User: The target is the RodZ-like C-terminal domain-containing cytoskeleton protein from Roseomonas sp. TAS13: MIKRQDGQGRIVLRAAPGPGEGSWVQIRAKGASRPLLSRLLRPGETYTVPAGEGMTLTTGKADALEIIVDGQTSPFLAGRTNVVRDIPLDPDRLRNPAPAGG

The starting design is a 79-residue minibinder: SNNGGGANAQMLIFLNEFKEMVEKLAKSGKASPAAIKKIQKIIAEAEKILKDPKITQKQRDKAADLIIKAEQLYYDLID

Predicted complex (target, then binder):
Amino acid sequence: MIKRQDGQGRIVLRAAPGPGEGSWVQIRAKGASRPLLSRLLRPGETYTVPAGEGMTLTTGKADALEIIVDGQTSPFLAGRTNVVRDIPLDPDRLRNPAPAGG
Amino acid sequence: SNNGGGANAQMLIFLNEFKEMVEKLAKSGKASPAAIKKIQKIIAEAEKILKDPKITQKQRDKAADLIIKAEQLYYDLID
């Protein structure tokens, strides 16, 4: 398993399965107004983020979305609901978010 | 519960941002008025669906398709 990240992103988005509403997601290159992706992920649907730098994610419903980094759910969205904007699609940032101040 | 309300809210937020982008494009004069009106009509239809307090999953799917269609038309115009 030497080149796992070549051609496949390390970050997978998954809308929570079950009778929920899904999560609208938008992915943008940093500084770009035109999204690379803008769509509703239906419950249980996944999307693999392309390999790259400087991309951000915006979700319309954070509690309906899982961000999976190298097969592990990122704690970045824990406790967040509704709209969360400009989430860095950076595996290290998603794996180790800043501690919550409460 | 706000199962249907959550999906409506998130799509309305993106629709609202998109309406502003379309209005800016209209005022620039760079796109034909007919193309602008087509996009605005699709946005209005999606908005009407999303403001229904008892939206079904089928209606949410329709609104999502309309938003995607309007976005595709918009970005095709500005390249």

How does it sit on the target?

Expert: It binds through helices 1 and 3 in the model. All structures and effects on binding discussed here are computed, and none has been tested experimentally.

The binder's Gln10, Met11, Phe14, Ile67 and Ile68 gather around the target's Trp24, a strand residue. Along helix 1, Ala7 meets the target's Glu21, Ile13 touches its Val83, and Glu17 forms a salt bridge with its Arg85. On helix 3, Glu71 hydrogen-bonds to the target's Ser38, and Tyr75 rests against its Arg34 and Pro35.

User: What does Q72D do on helix 3?

Expert: The design ranks about the same, so the start remains the incumbent. Gln72 has no stable partner, whereas Asp72 forms a salt bridge with the target's Arg34. Meanwhile, the binder's Phe14 loses the target's Gln26, which may offset the gain.

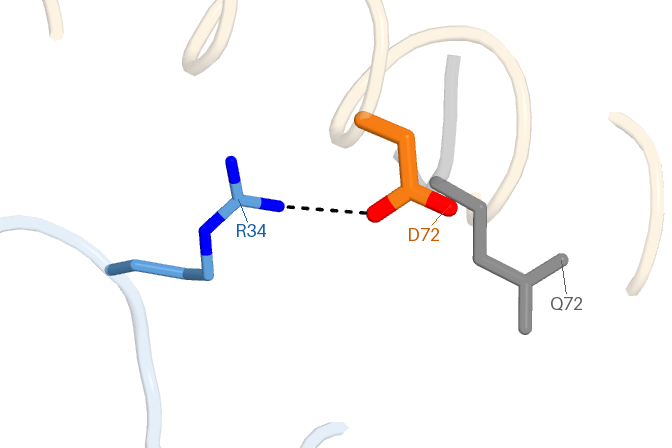
Q72D beside the target's Arg34, with the old side chain gray, the new one orange and target residues blue. These views use one predicted model apiece and draw its polar contacts as dashes; the discussion ignores those that don't recur across predictions.

User: And A7N, on helix 1?

Expert: It ranks better and becomes the incumbent. Ala7 lies against the target's Glu21 and makes a backbone hydrogen bond to it, while Asn7 only grazes it. Farther away, the binder's Ile68 gains contact with the target's Arg39. The local contacts do not explain the improvement.

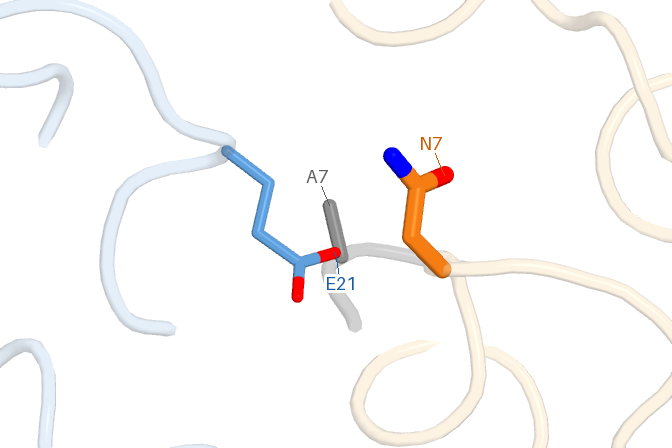
A7N near the target's Glu21, with the old binder superimposed on the new pose.

User: What happens with N7A/Q10F?

Expert: This ranks far worse, and the Asn7 design stays. In the incumbent, Gln10 hydrogen-bonds to the target's backbone at Gly22 and Trp24 and touches its Ser23, Gly60 and Lys61. The new design has no reliable pose to compare. Since the start accommodates Ala7, suspicion falls on Phe10, which is bulky and cannot make those bonds, though it is not tested alone.

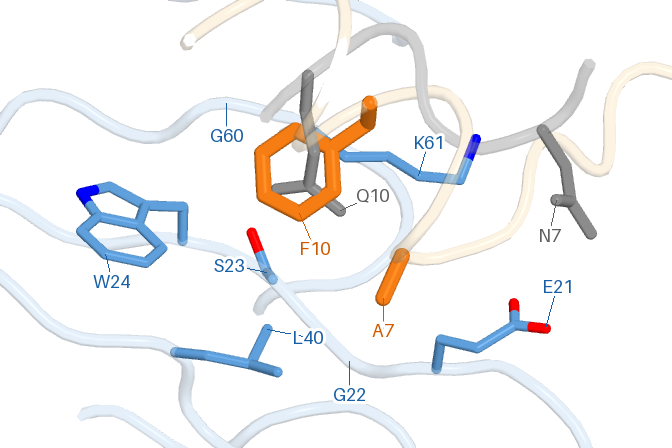
N7A/Q10F with the target's Glu21, Trp24, Gly60 and nearby residues.

User: How does G6S/I13Y fare?

Expert: The pair ranks better, and both mutations carry forward. Gly6, in the loop before helix 1, has no lasting contact, but Ser6 hydrogen-bonds to the target's Glu21 and touches its Lys61. Tyr13 keeps isoleucine's contact with the target's Val83 and adds a hydrogen bond to its Arg85. Either new hydroxyl could help, even as the binder's Tyr75 loses a bond to the backbone of the target's Ser33.

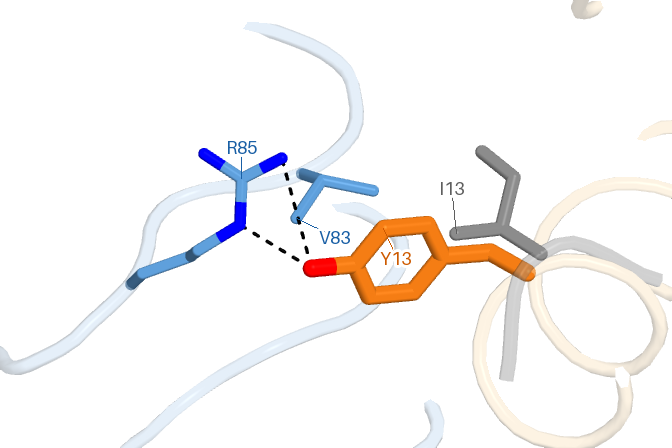
I13Y with the target's Val83 and Arg85.

User: What about Y13F/F14Y on helix 1?

Expert: That ranks far worse and is dropped. Phe13 still meets the target's Val83 but cannot hydrogen-bond to its Arg85. Phe14 spans the target's Trp24, Gln26, Thr58, Thr59 and Gly60, whereas Tyr14 keeps only Trp24 and Gln26, hydrogen-bonding to the latter. The binder's Ser6 also loses its bond to the target's Glu21. The added hydroxyl may pull ring 14 out of its seat, but the mutations' effects cannot be separated.

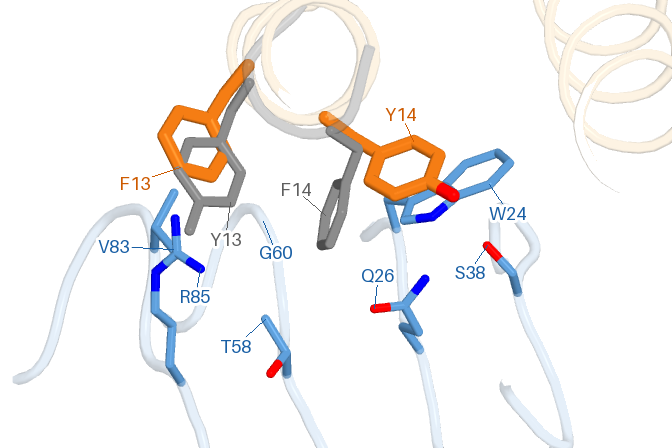
Y13F/F14Y among the target's Trp24, Gln26, Val83 and Arg85.

User: What comes of I68E/Q72D on helix 3?

Expert: Together they rank better, giving a new incumbent. Ile68 touches the target's Trp24, while Glu68 lies along its Arg39. Asp72 turns a faint contact with the target's Arg34 into a salt bridge. Acids plausibly suit this arginine-rich region, although the binder's Ser6 and Tyr13 lose their hydrogen bonds. Q72D alone makes little difference in the starting design, so the gain may depend on Glu68 or on the changed background.

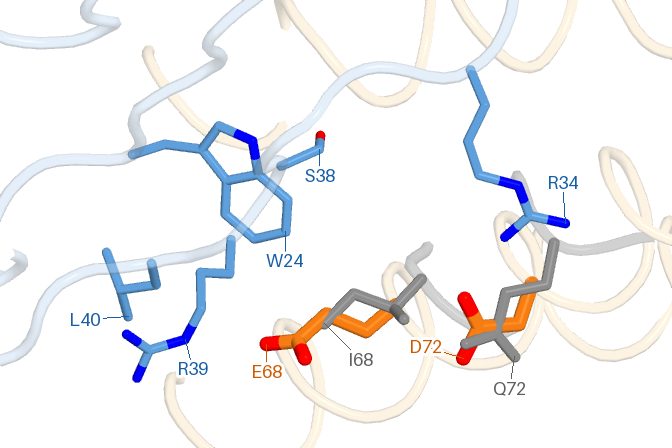
I68E/Q72D with the target's Trp24, Arg34 and Arg39.

User: What does Q10I do?

Expert: It ranks far worse, leaving the incumbent in place. Ile10 touches the target's Trp24, Gly60 and Val83 but gives up glutamine's hydrogen bonds to Glu21 and the Gly22 and Trp24 backbone. The pose shifts, and the binder's Asn7 takes over those bonds. Its Tyr13 leaves the target's Val83, and its Phe14 leaves Thr59 and Gly60. A branched side chain here seems to dislodge the neighboring rings.

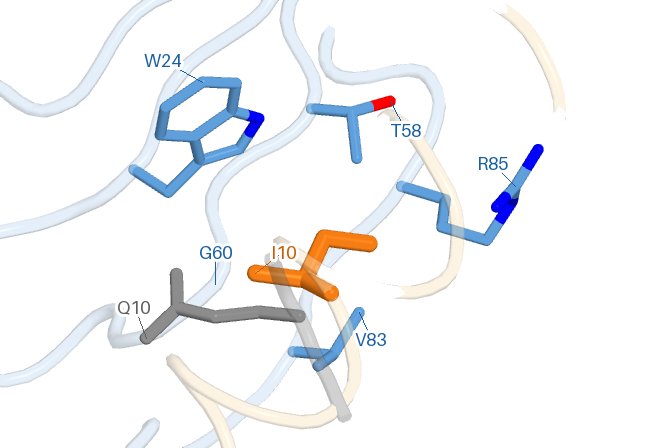
Q10I near the target's Trp24, Gly60 and Val83, with the old binder superimposed on the new pose.

User: And Q10G?

Expert: Glycine ranks better and enters the incumbent. All of Gln10's hydrogen bonds disappear, and Gly10 merely brushes the target's Gly60 and Val83, while the binder's Tyr13 regains its bond to the target's Arg85. Glycine usually costs helix stability, but here it may let helix 1 settle closer. Glutamine may pay for its bulk with hydrogen bonds in a way isoleucine cannot.

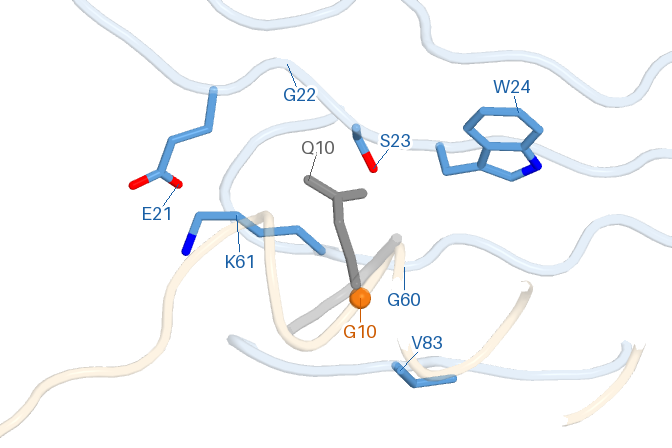
Q10G with the target's Glu21 through Trp24, Gly60 and Val83.

User: How about G10F/R60F?

Expert: The result ranks far worse, so Gly10 and Arg60 stay. Phe10 presses against the target's Ser23, Trp24, Gly60 and Lys61. On helix 3, replacing Arg60 with phenylalanine trades the target's Glu21 for its Leu40. The binder's Glu17 gains a salt bridge to the target's Arg85, but Met11 loses the target's Leu40 and Asp61 loses contact with its Arg42. The new rings may prop the helices away.

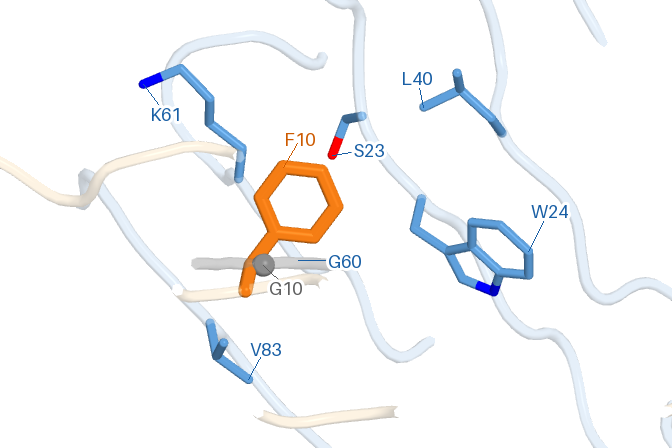
G10F with the target's Ser23, Trp24, Gly60 and Lys61.

User: What is the effect of A64L/D72E on helix 3?

Expert: It ranks far worse and is not kept. Ala64 touches the target's Leu40, and Leu64 reaches Trp24 as well. Glu72 only skims the target's Arg34, without aspartate's salt bridge. Contacts also vanish between the binder's Met11, Phe14 and Asp61 and the target's Leu40, Gly60 and Arg42, respectively. Crowding at 64, a poorly placed acid at 72, or both could be responsible.

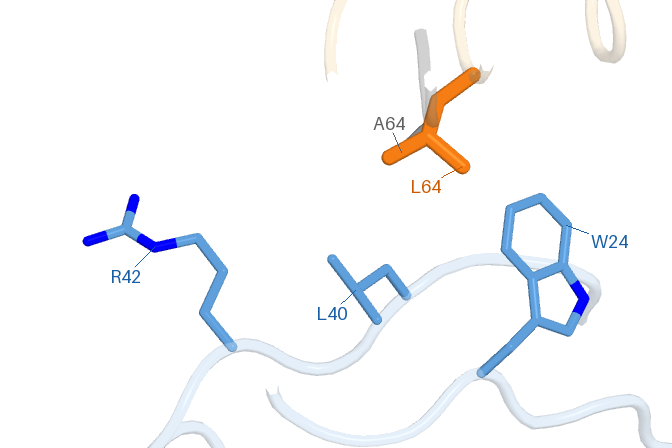
A64L with the target's Trp24, Leu40 and Arg42.

User: What about R60F by itself?

Expert: Alone it ranks worse, and the incumbent holds. Phe60 again moves to the target's Leu40, removing a positive charge from beside its Glu21. The binder's Asn7 gains a bond to the target's Gly22 backbone, but Asp61 again loses contact with the target's Arg42. The drop is smaller than with G10F/R60F, suggesting that Phe10 adds a penalty of its own.

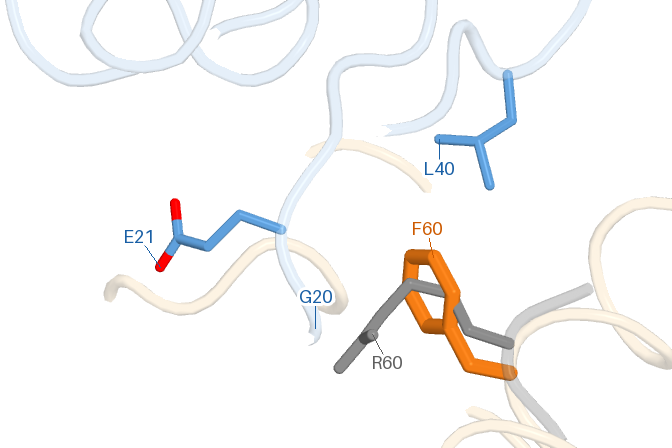
R60F with the target's Gly20, Glu21 and Leu40.

User: And R60L/A64M?

Expert: This design ranks far worse and is set aside. Leu60 keeps arginine's contact with the target's Glu21 and adds Leu40, while Met64 extends alanine's reach from Leu40 to Trp24. The added contacts do not account for the decline. Losing the charge at 60 or overfilling the space at 64 would fit the other designs, but neither is isolated here.

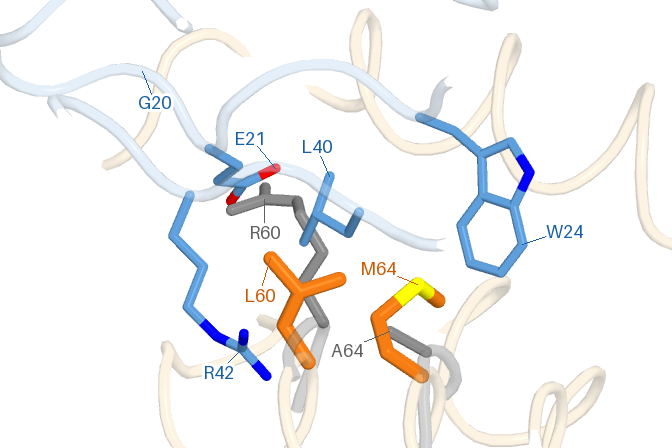
R60L/A64M with the target's Glu21, Trp24 and Leu40.

User: How does D61Y/Y75Q do on helix 3?

Expert: It ranks worse, so neither mutation stays. Tyr61 touches the target's Leu40, Arg42 and Pro43 but forfeits aspartate's salt bridge to Arg42. Gln75 keeps only the target's Arg34, losing tyrosine's hydrogen bond to Arg28 and its contacts with Ser33 and Pro35. The binder's Asp72 and Asp76 also lose their salt bridges to the target's Arg34. New contacts elsewhere apparently cannot replace these charge pairs and the ring.

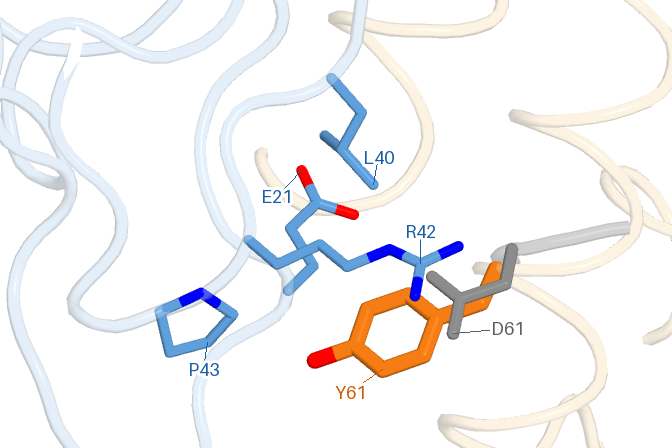
D61Y with the target's Leu40, Arg42 and Pro43.

User: What does G10A do?

Expert: The design ranks far worse, and glycine remains. Ala10 sits against the target's Gly60, which Gly10 hardly touches. That small change says little about so large a drop, but it suggests that the close approach of helix 1 leaves no room even for a methyl group.

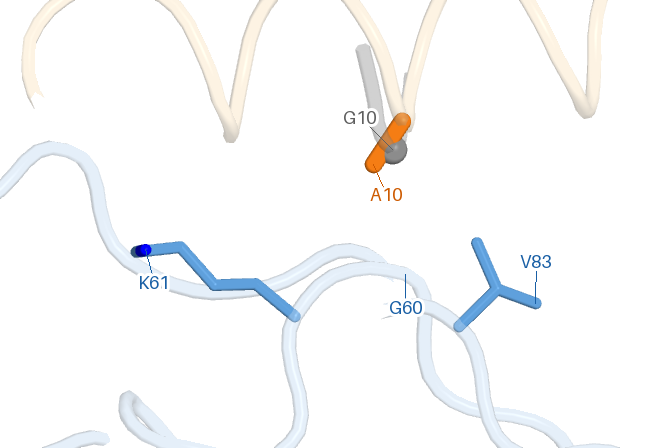
G10A with the target's Gly60, Lys61 and Val83.

User: What about F14W?

Expert: Tryptophan ranks far worse and is not adopted. It retains the target's Trp24, Gln26 and Thr58 but loses Thr59 and Gly60, despite being larger. The binder's Glu17 gains a salt bridge with the target's Arg85, to no net benefit. The site seems to fit phenylalanine's shape better.

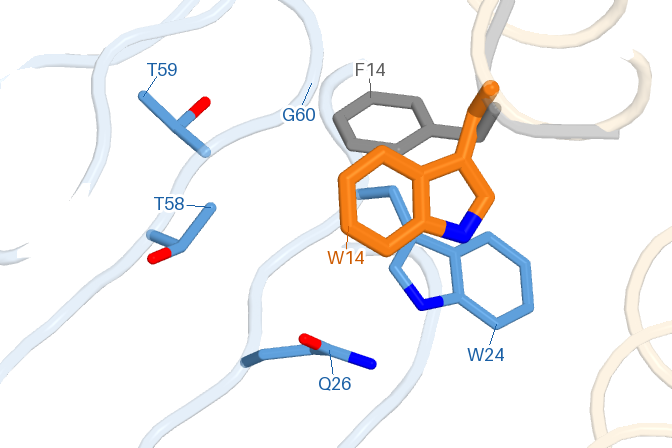
F14W with the target's Trp24, Gln26 and Thr58 through Gly60, with the old binder superimposed on the new pose.

User: And F14N/M21Q?

Expert: These rank far worse, so the incumbent is unchanged. Of Phe14's partners, Asn14 keeps only the target's Trp24. The binder's Met21 just grazes the target's Arg28, and Gln21 has no consistent contact. Glu17 again pairs with the target's Arg85, while Glu68 loses the target's Arg39. Removing the ring is the likelier cause, though the paired mutations leave that unproven.

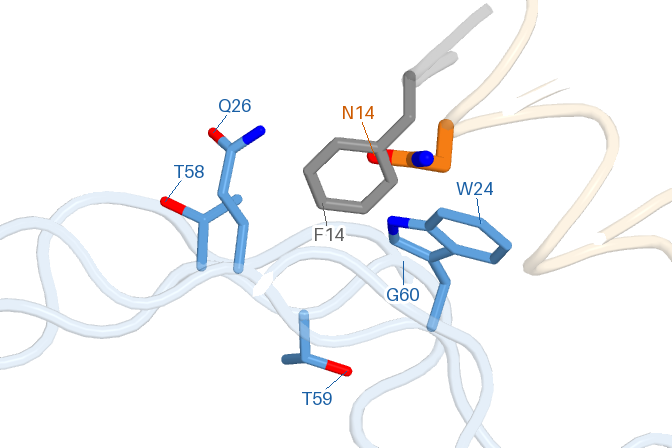
F14N with the target's Trp24, Gln26 and Thr58 through Gly60.

User: Which design is best overall?

Expert: The one carrying G6S/A7N/Q10G/I13Y/I68E/Q72D, which ranks far better than the start and has a confidently predicted interface: SNNGGSNNAGMLYFLNEFKEMVEKLAKSGKASPAAIKKIQKIIAEAEKILKDPKITQKQRDKAADLIEKAEDLYYDLID

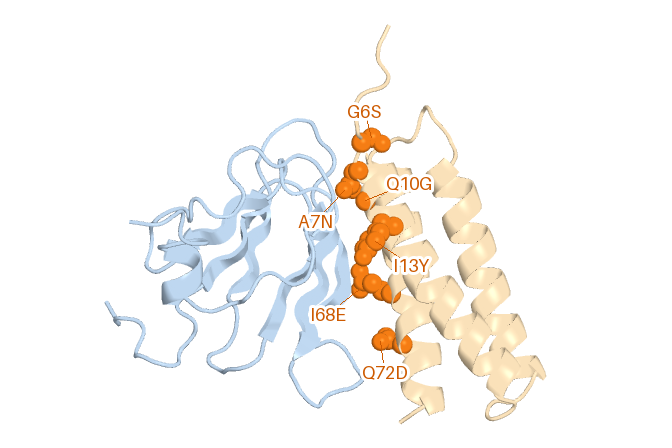
The final complex, with the target pale blue, the binder pale orange and side chains that differ from the start as orange spheres.

User: What does this target want from a binder?

Expert: The predictions favor a close-fitting core around the target's Trp24 and Leu40, built from the binder's Met11, Phe14, Ile67 and a small Ala64. Glycine ranks best among the residues tried at 10. The favored design also has Asn7 by the target's Glu21 and Tyr13 reaching its Val83 and Arg85.

Helix 3 matches the target's charges. The binder's Asp61 and Asp65 pair with the target's Arg42, Glu68 lies by Arg39 and Trp24, and Asp72 and Asp76 join the loop residue Asp79 around Arg34. The binder's Arg60 faces the target's Glu21, and its Tyr75 covers the target's Ser33 to Pro35 loop while bonding to Arg28.

The predictions argue against nonpolar side chains at 10, replacing Phe14, and trading the charges at 60 or 61 for hydrophobic bulk. Enlarging position 64 also looks unfavorable, although that evidence, like the evidence at 61, comes only from paired mutations.